# Redesigning a Minibinder Against a Rhodococcus Dehydratase

The target was 3-hydroxyacyl-[acyl-carrier-protein] dehydratase from Rhodococcus.

Target sequence: MRPLDCAEITRILPHRAPMLLVDRVTELVPGERVLALKAISAEAPWYRNLPVPDYSYPSCLLVESFAQAAAILITQHWARDGDGSGVPIFGSMSGARFGRPVLPGDVVEHDVHVDRILSDSAIFGGVSRVGGEPVLTVDRMIVALRAERALAAPERSHTA

Starting 92-residue binder, the first template: MADPKKEIRKALRVMKFVLEYNKKQGKITPEQQELLDIIEKYDPDNPETVAEKIKKIDVKELAEKAIESKDSVGIFIKVIFTVIKQLLEELQ

This is the structural model for those sequences.
């Protein structure tokens, strides 16, 4: 599967600056796995006017960045197998563990895999790394799939 | 290993930033404004007190409205609530 640049990602996700937290997809196997990158810059708005000089990247943003990688993965699966009209929304997360602090100059690589796709949800797990070192491990992230409320379209499931 | 209080402080600062961003864009909802008002009473020495108030907010309604309007700030709020809840559990 070919990589996705930021312009292509913005056609998949509704997120825009400052909330677009995936810069590039380097590998995508729809419905199975994604490798996505997020570069951490000292220019990011989260570091403006820090009350103390703590440049560690907020854990909530690291999780959001991981969740956006998962959203790309499942949205591309839907686009390949169906109408592409489903909207992934974050449901829940468990087993999240954080490694060393992520700092400006780091490039985070999210390695996200699908454990299961159901009719109205998908279950993900994965590891985010900097220089090969884990910085976030997620045992389970559930993304709910919100189908559009159109009249019934032909229900066809394709795996080709 | 992250210090849960420090991470709560960072999460609250991020949440305030994104809500203020939406406000400047004229996109803030009444529910988001209510959340911003709560956060503005933030005590950096005791961030868990504000985080406990945030924990009680019905995040499902916030998230559903954000999805309908494609409000990426609103969509993010559900993730940040989940992280804050985990951090509060770690403080216990």
């Amino acid at each position: 599967m070919r990589p996705l640049d930021c312009a292509e990602i913005t056609r998949i996700l509704p997120h825009r600056a400052p909330m677009l937290l995936v810069d590039r997809v380097t590998e995508l196997v729809p419905g199975e796995r994604v490798l996505a990158l997020k570069a951490i810059s000292a220019e990011a708005p989260w570091y403006r006017n820090l009350p103390v000089p703590d440049y560690s990247y907020p854990s909530c943003l690291l999780v959001e960045s991981f969740a956006q990688a998962a959203a790309i993965l499942i949205t591309q699966h839907w686009a390949r197998d169906g109408d592409g009209s489903g909207v992934p929304i974050f449901g829940s997360m468990s087993g999240a563990r954080f490694g060393r602090p992520v700092l400006p100059g780091d490039v985070v690589e999210h390695d996200v895999h699908v454990d299961r796709i159901l009719s109205d949800s998908a279950i993900f797990g994965g590891v985010s790394r900097v220089g090969g070192e884990p910085v976030l491990t997620v045992d389970r992230m559930i993304v709910a799939l919100r189908a559009e409320r159109a009249l019934a379209a032909p229900e066809r499931s394709h795996t080709a | 290993m992250a210090d849960p209080k420090k991470e709560i402080r960072k999460a609250l600062r991020v949440m305030k930033f994104v809500l203020e961003y939406n406000k400047k864009q004229g996109k803030i909802t009444p529910e988001q404004q209510e959340l911003l008002d709560i956060i503005e009473k933030y005590d950096p020495d005791n961030p868990e007190t504000v985080a406990e108030k945030i924990k009680k907010i019905d995040v499902k309604e916030l998230a559903e409205k954000a999805i309908e309007s494609k409000d990426s700030v609103g969509i993010f709020i559900k993730v940040i609530f989940t992280v804050i809840k985990q951090l509060l559990e770690e403080l216990q």

The structures and binding outcomes reported here were all computed by structure prediction; none was measured.

## V14R + F17M + I67V + V79Y

What V14R + F17M + I67V + V79Y did, basically, was reduce predicted binding by a large margin, so the template stayed as it was. In binder helix 1, Val14 had packed against the target's Trp46, Pro58, Cys60 and Leu61; Arg14 kept only Trp46 and Leu61. Phe17 had covered Pro18, Pro45 and Trp46, whereas Met17 reached Trp46 alone. In helix 4, residue 67 moved from Ile89 to Val87. In helix 5, Tyr79 kept Glu64 and Phe90 but exchanged Val63 for Ala67. Placing a charge in the largely apolar patch around Val14 may have contributed, though the four replacements were not separated.

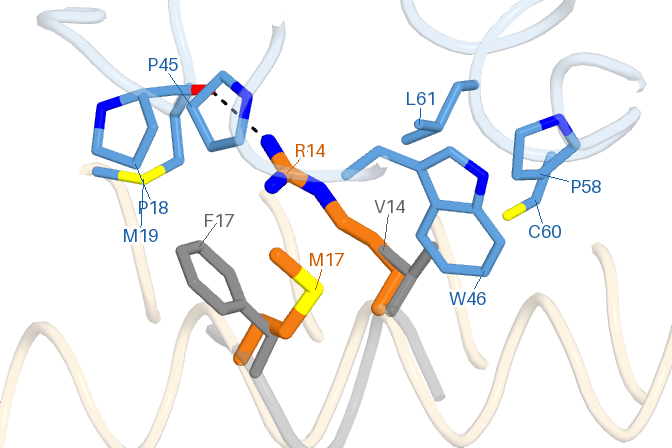
Close-up of V14R and F17M, with the old side chains in gray, the new ones in orange and target residues including Trp46, Pro58, Cys60 and Leu61 in blue. The close-ups each come from a single predicted structure, whose polar contacts are dashed; only those that persist from model to model count as bonds in the text.

## K6R + Y21I + I67W + I75Y

Binding-wise, the K6R + Y21I + I67W + I75Y variant was predicted to be about unchanged, and the template was kept. Arg6 preserved the salt bridge that Lys6 made with target Asp54, and Ile21 still packed on Pro18. Trp67 spread from Ile89 onto Val87, Arg146 and Ala147, while Tyr75 gained Val87 and Ile89 where Ile75 had made little contact. Ser72 of the binder lost its packing on His15. The larger aromatic surface brought no predicted gain, which the contacts alone do not explain.

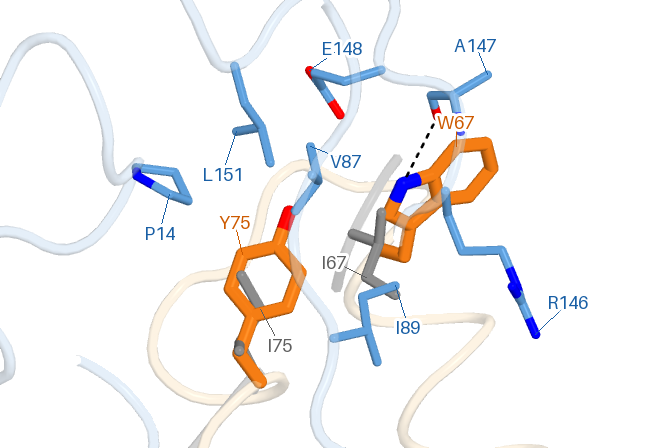
Close-up of I67W and I75Y, with target residues including Val87, Ile89, Arg146 and Ala147.

## F17Y + E64I + V79Y + I80R

In the event of F17Y + E64I + V79Y + I80R, affinity for the target would probably decrease, and by a large margin; the template was retained. Tyr17 held all of Phe17's contacts with Pro18, Pro45 and Trp46. Ile64, in binder helix 4, gained Leu151. The helix 5 changes were less even: Tyr79 lost Val63 and Glu64 and kept Phe90, while Arg80 still packed on Cys60 and added Glu64 and a hydrogen bond to the backbone of Cys60. A plausible cost was the charged Arg80 replacing an apolar side chain, but the group does not isolate it.

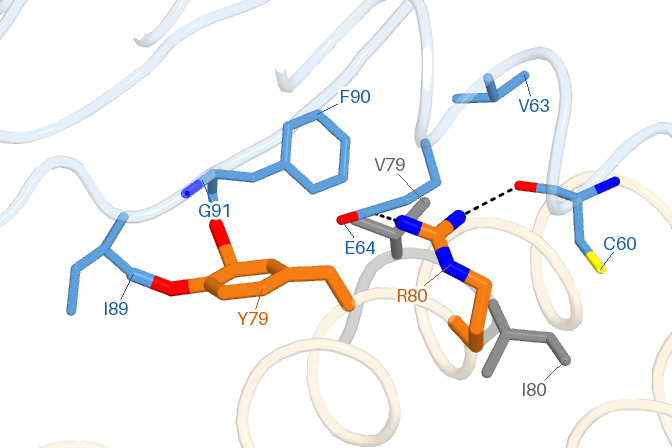
Close-up of V79Y and I80R, with target residues including Cys60, Val63, Glu64 and Phe90.

## E7L + R13H + F76W + T82E

E7L + R13H + F76W + T82E was looked at next. Predicted call: reduced binding, with the template unchanged. Glu7, in helix 1, had hydrogen-bonded to Ser59 and its backbone; Leu7 made almost no contact. His13 lost Arg13's packing on Leu50 and Pro51 but hydrogen-bonded to the backbone of Trp46. Trp76 extended Phe76's contacts with Met19, Leu61 and Glu64 to Leu21 and Trp46. Glu82 kept Phe90 and lost Met93. Leucine cannot replace the side-chain hydrogen bonds of Glu7, which may have outweighed the additions at position 76.

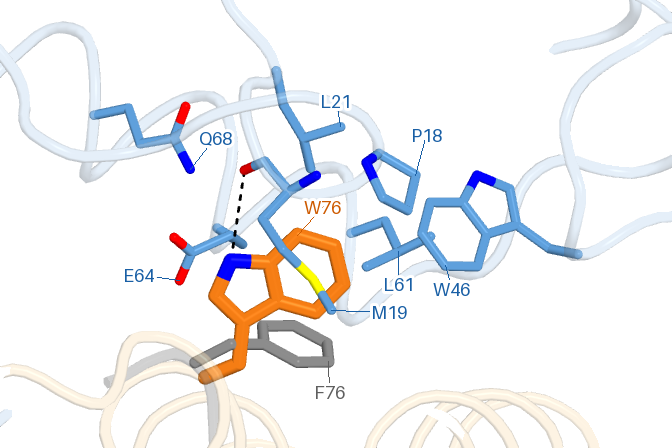
Close-up of F76W, with target residues including Met19, Leu21, Trp46, Leu61 and Glu64.

## Y21H

What Y21H did, basically, was leave predicted binding about as it was, and the template was not replaced. Tyr21 lies in helix 1, where it packed on the target's Pro18. The smaller, more polar His21 made the same contact. This fits a position where one modest contact can be supplied by different side chains.

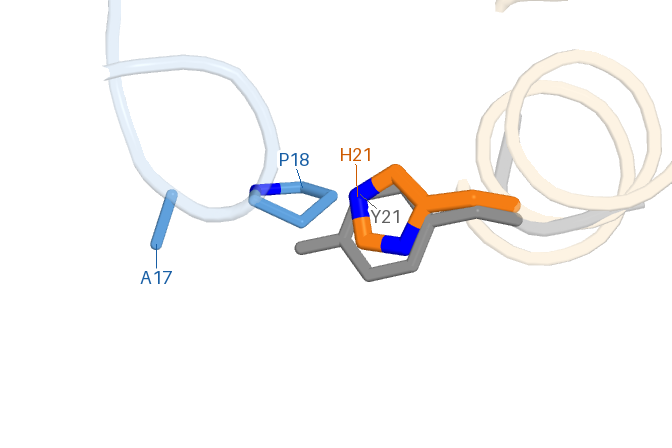
Close-up of Y21H beside target residues Ala17 and Pro18.

## K6R

Binding-wise, the K6R variant was predicted to be about unchanged, and the template stayed in place. Lys6, in helix 1, formed a salt bridge with target Asp54, and so did Arg6. The likely reason is simple: both side chains are positively charged and suit an acidic partner. Elsewhere, the binder's Ile67 gained packing on Arg146 without a predicted benefit.

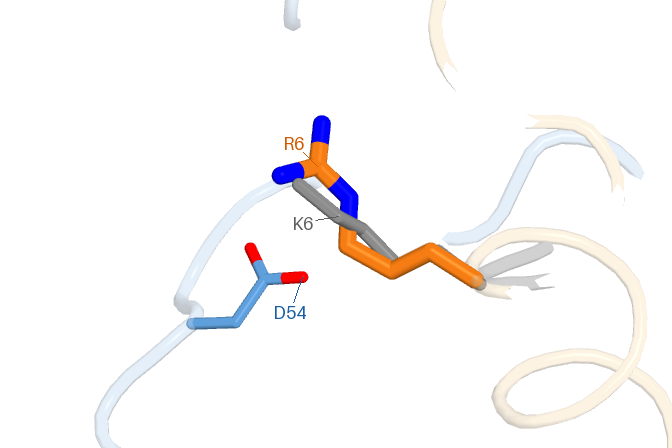
Close-up of K6R beside target residue Asp54.

## I75F

In the event of I75F, affinity for the target would probably stay put, so the template was left alone. Ile75, in helix 5, had only marginal contact with His15. Phe75 packed on Glu64, Ala67, Pro88, Ile89 and Phe90 of the target. Binder residues Tyr21 and Phe76 also gained Met19 and Leu21, respectively. So much added contact without a predicted gain is not explained by the contact list.

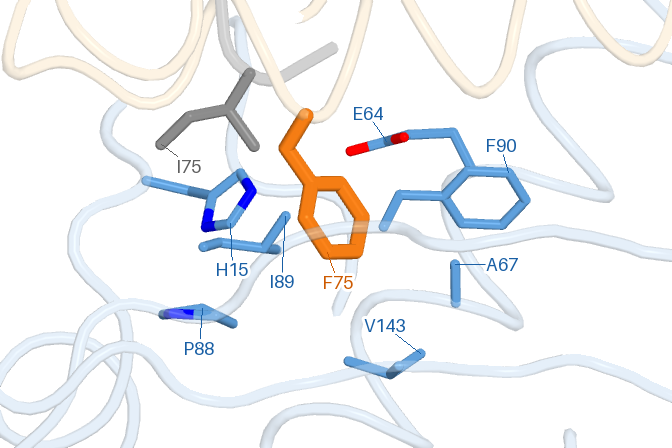
Close-up of I75F, with target residues including Glu64, Ala67, Pro88, Ile89 and Phe90.

## I8L

I8L came under examination as a single replacement. Predicted call: improved binding, so Leu8 was carried forward in a new template. Neither Ile8 nor Leu8, in helix 1, had a steady contact with the target. Elsewhere, Glu7 gained packing on Ser59, Tyr21 on Met19 and Lys70 on Glu148, while Thr82 lost Met93 and Gln86 lost a hydrogen bond to the backbone of Ala96. These mixed, indirect shifts do not establish why the design improved.

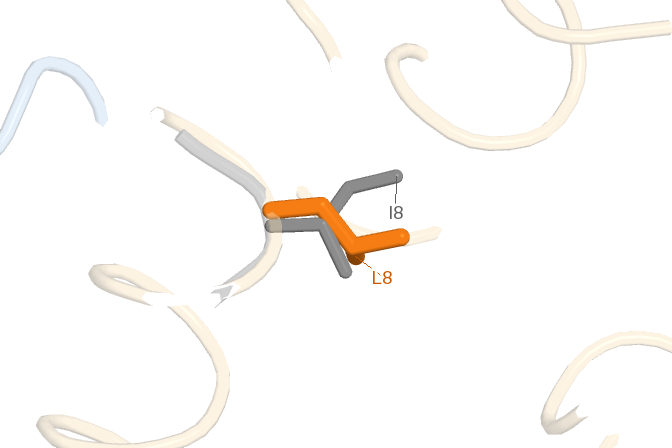
Close-up of I8L, with no target residue close enough to be drawn.

## V18L + K78Q + T82D + Q86S

What V18L + K78Q + T82D + Q86S did, basically, was reduce predicted binding, and the template with Leu8 was kept. Leu18 held Val18's contact with Met19 and added Trp46. In helix 5, Lys78 had packed on Phe90 and hydrogen-bonded to its backbone; Gln78 made only marginal contact. Asp82 still packed on Phe90, and Ser86 lost Gln86's hydrogen bond to the backbone of Met93. Shorter side chains at 78 and 86 may have surrendered useful reach, although the individual effects remain unresolved.

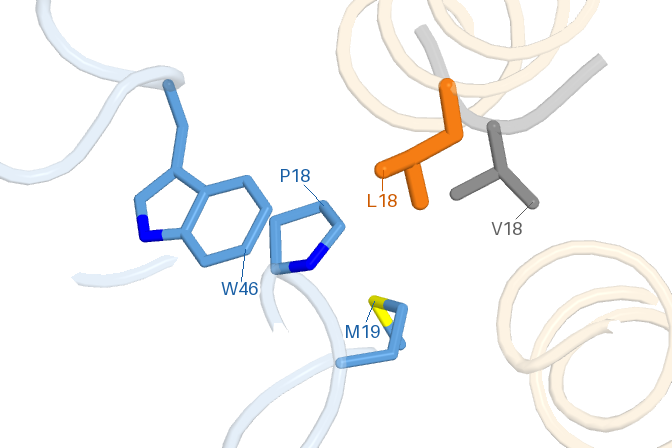
Close-up of V18L beside target residues Pro18, Met19 and Trp46.

## I75M

Binding-wise, the I75M variant was predicted to be about unchanged, and Ile75 remained in the template. Ile75 had lightly touched His15, Val87, Pro88 and Phe90. The longer Met75 packed on Ala67 and Pro88, and binder Phe17 gained Met19. As with phenylalanine here, firmer contact did not by itself raise the prediction.

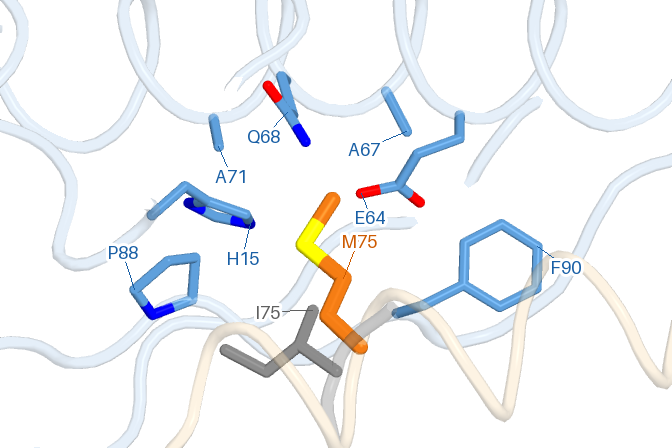
Close-up of I75M, with target residues including His15, Ala67, Pro88 and Phe90.

## E7V + E64A + I67Y + E68I

In the event of E7V + E64A + I67Y + E68I, affinity for the target would probably decrease by a large margin, and the template was unchanged. Val7 lost Glu7's hydrogen bonds and packing at Ser59. In helix 4, Ala64 made no steady contact, just like Glu64; Tyr67 kept Ile67's packing on Ile89, and Ile68 stayed as marginal against Leu151 as Glu68 had been. The clearest loss was at position 7, where valine cannot form the side-chain hydrogen bonds of glutamate. The combination still prevents a firm assignment.

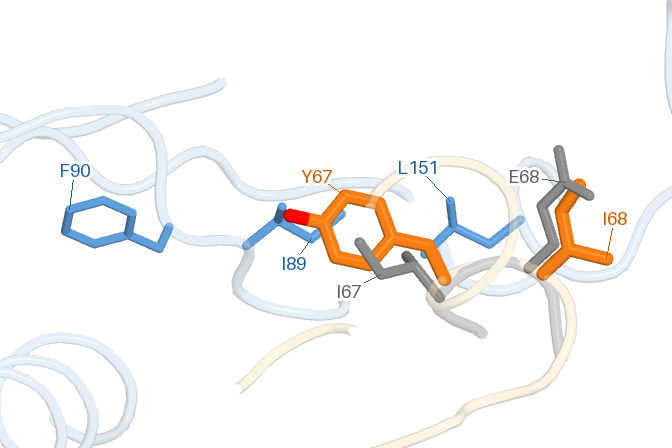
Close-up of I67Y and E68I beside target residues Ile89, Phe90 and Leu151.

## K78N

K78N was then tested alone. Predicted call: reduced binding, so Lys78 stayed in the template. Asn78, in helix 5, retained the hydrogen bond to the backbone of Phe90 but lost Lys78's packing on that residue. Asparagine is shorter, which probably limited its contact with the aromatic ring. Away from the edit, Glu7 lost packing on Ser59, and Lys70 lost both packing and a salt bridge with Glu148.

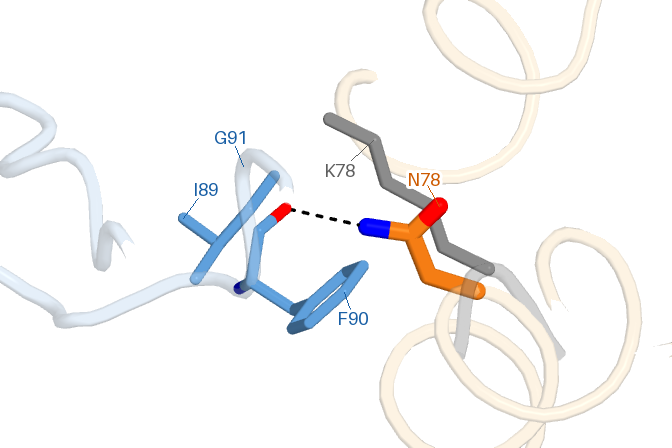
Close-up of K78N beside target residues Ile89, Phe90 and Gly91.

## F76Y

What F76Y did, basically, was reduce predicted binding, and the template kept Phe76. In helix 5, Phe76 packed on the target's Met19, Leu21, Trp46, Leu61 and Glu64. Tyr76 kept Met19 and Glu64, gained His15, and lost the other three. The added hydroxyl probably suited this mostly apolar surface poorly. Binder residues Val14 and Tyr21 also lost contacts with Trp46 and Met19, respectively.

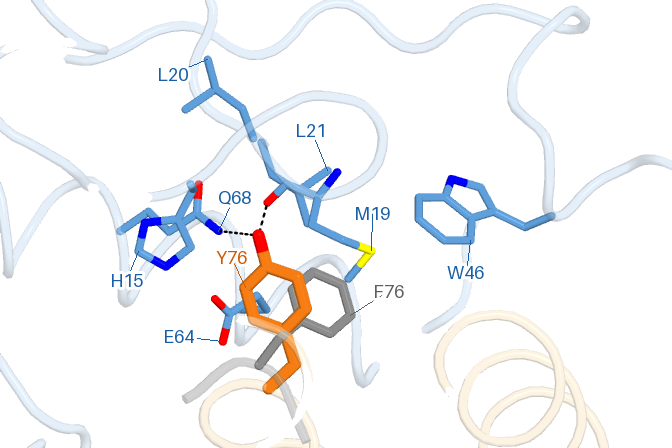
Close-up of F76Y, with target residues including His15, Met19, Leu21, Trp46 and Glu64.

## K6R on the I8L Template

Binding-wise, the K6R variant built on Leu8 was predicted to be about unchanged, so the template retained Lys6. Arg6 again preserved the salt bridge with target Asp54, consistent with the positive charge mattering more than the choice of side chain. Arg13 lost a hydrogen bond to the backbone of Trp46, without a clear predicted cost.

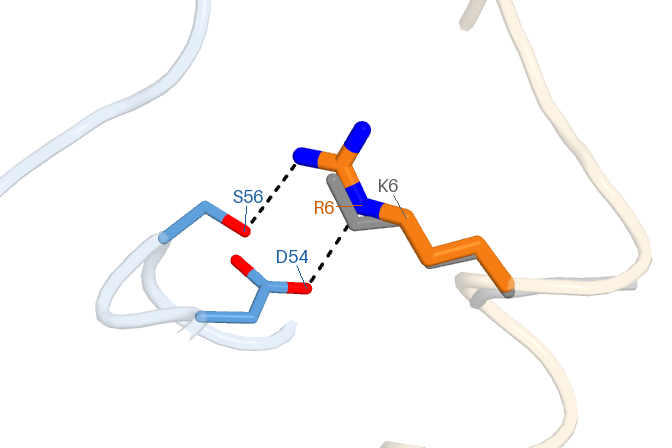
Close-up of K6R on the I8L template, beside target residues Asp54 and Ser56.

## A11H + R13W + F17W + F76L

In the event of A11H + R13W + F17W + F76L, affinity for the target would probably decrease, and the template was kept. In helix 1, His11 expanded Ala11's contact with Cys60 to Pro58 and Ser59, with hydrogen bonds to the backbones of Ser59 and Cys60. Trp13 kept Leu50 and Pro51 and added Trp46 and Asn49, but lost Arg13's hydrogen bonds to the backbones of Trp46 and Arg48. Trp17 preserved Phe17's packing and added a hydrogen bond to the backbone of Pro45. Leu76 lost Leu21 and Trp46, and the unedited Glu7 lost its contacts with Ser59. The bulkier helix 1 residues may have disturbed that neighbor, but no single cause was isolated.

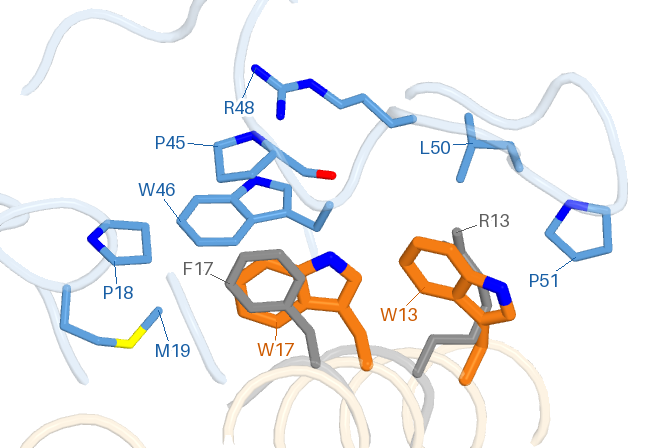
Close-up of R13W and F17W, with target residues including Pro45, Trp46, Arg48, Leu50 and Pro51.

## K70E

K70E was considered as a charge reversal. Predicted call: binding about unchanged, with Lys70 left in the template. Lys70, in a loop, packed on and formed a salt bridge with target Glu148. Glu70 carries the same charge as Glu148 and made no steady contact. Losing this salt bridge had no clear predicted cost, suggesting a peripheral role.

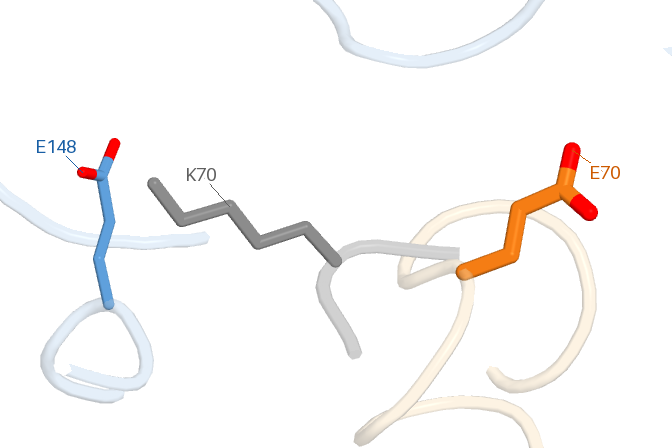
Close-up of K70E beside target residue Glu148.

## L19V + I67V + I75M + K78L

What L19V + I67V + I75M + K78L did, basically, was boost predicted binding, and all four replacements joined Leu8 in the template. Residue 19, in helix 1, had no steady target contact before or after. Val67 kept Ile89 and added Arg146, while Met75 packed on Val87 and Ile89. Leu78 gave up Lys78's hydrogen bond to the backbone of Phe90, but kept packing on Phe90 and added Ile89. An apolar side chain plausibly suited that surface, though the gain belongs to the group.

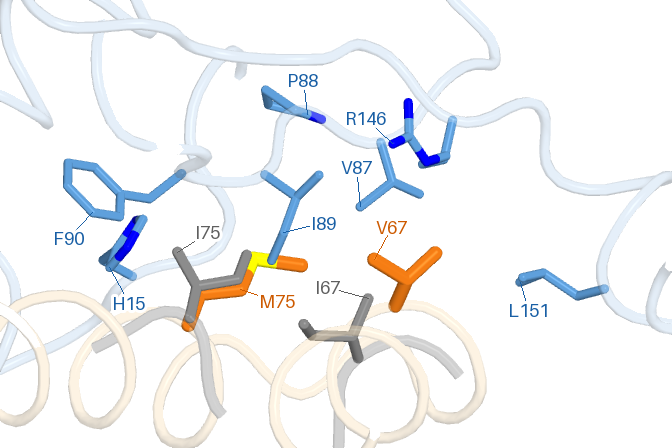
Close-up of I67V, I75M and K78L's neighboring region, with target residues including Val87, Ile89, Phe90 and Arg146.

## Final Design

The best design overall carried I8L + L19V + I67V + I75M + K78L and was predicted to bind far better than the starting binder.

Final binder sequence: MADPKKELRKALRVMKFVVEYNKKQGKITPEQQELLDIIEKYDPDNPETVAEKIKKIDVKELAEKAVESKDSVGMFILVIFTVIKQLLEELQ

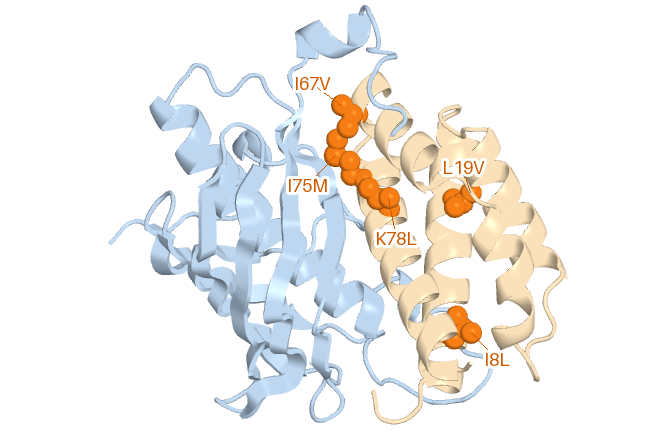
The whole final complex, with the target in pale blue, the binder in pale orange and side chains that differ from the start shown as orange spheres.

## What This Target Wants from a Binder

The predictions favored an apolar core on helices 1 and 5. Phe76 was its clearest anchor, against Met19, Leu21, Trp46, Leu61 and Glu64 of the target: tyrosine alone weakened the prediction, and tryptophan and leucine appeared only in weaker groups. Val14, Phe17, Val79 and Ile80 supported the same surface. Arginine at 14 or 80, and tyrosine at 79, occurred in much weaker designs, so they are best avoided, with the caution that none was tested alone.

Around that core, the predictions favored a positive charge at position 6 facing Asp54, with lysine and arginine equivalent, and a glutamate at position 7 able to hydrogen-bond with Ser59. Apolar replacements at 7 appeared only in weaker groups. Position 78 appeared to need enough side chain to pack on Phe90: asparagine alone was worse, glutamine was in a weaker group, and leucine was in an improved one.

Positions 21, 70 and 75 were more forgiving, and extra contact at 75 alone brought no predicted gain. Finally, I8L improved the prediction without touching the target, so residues outside the interface also deserve attention.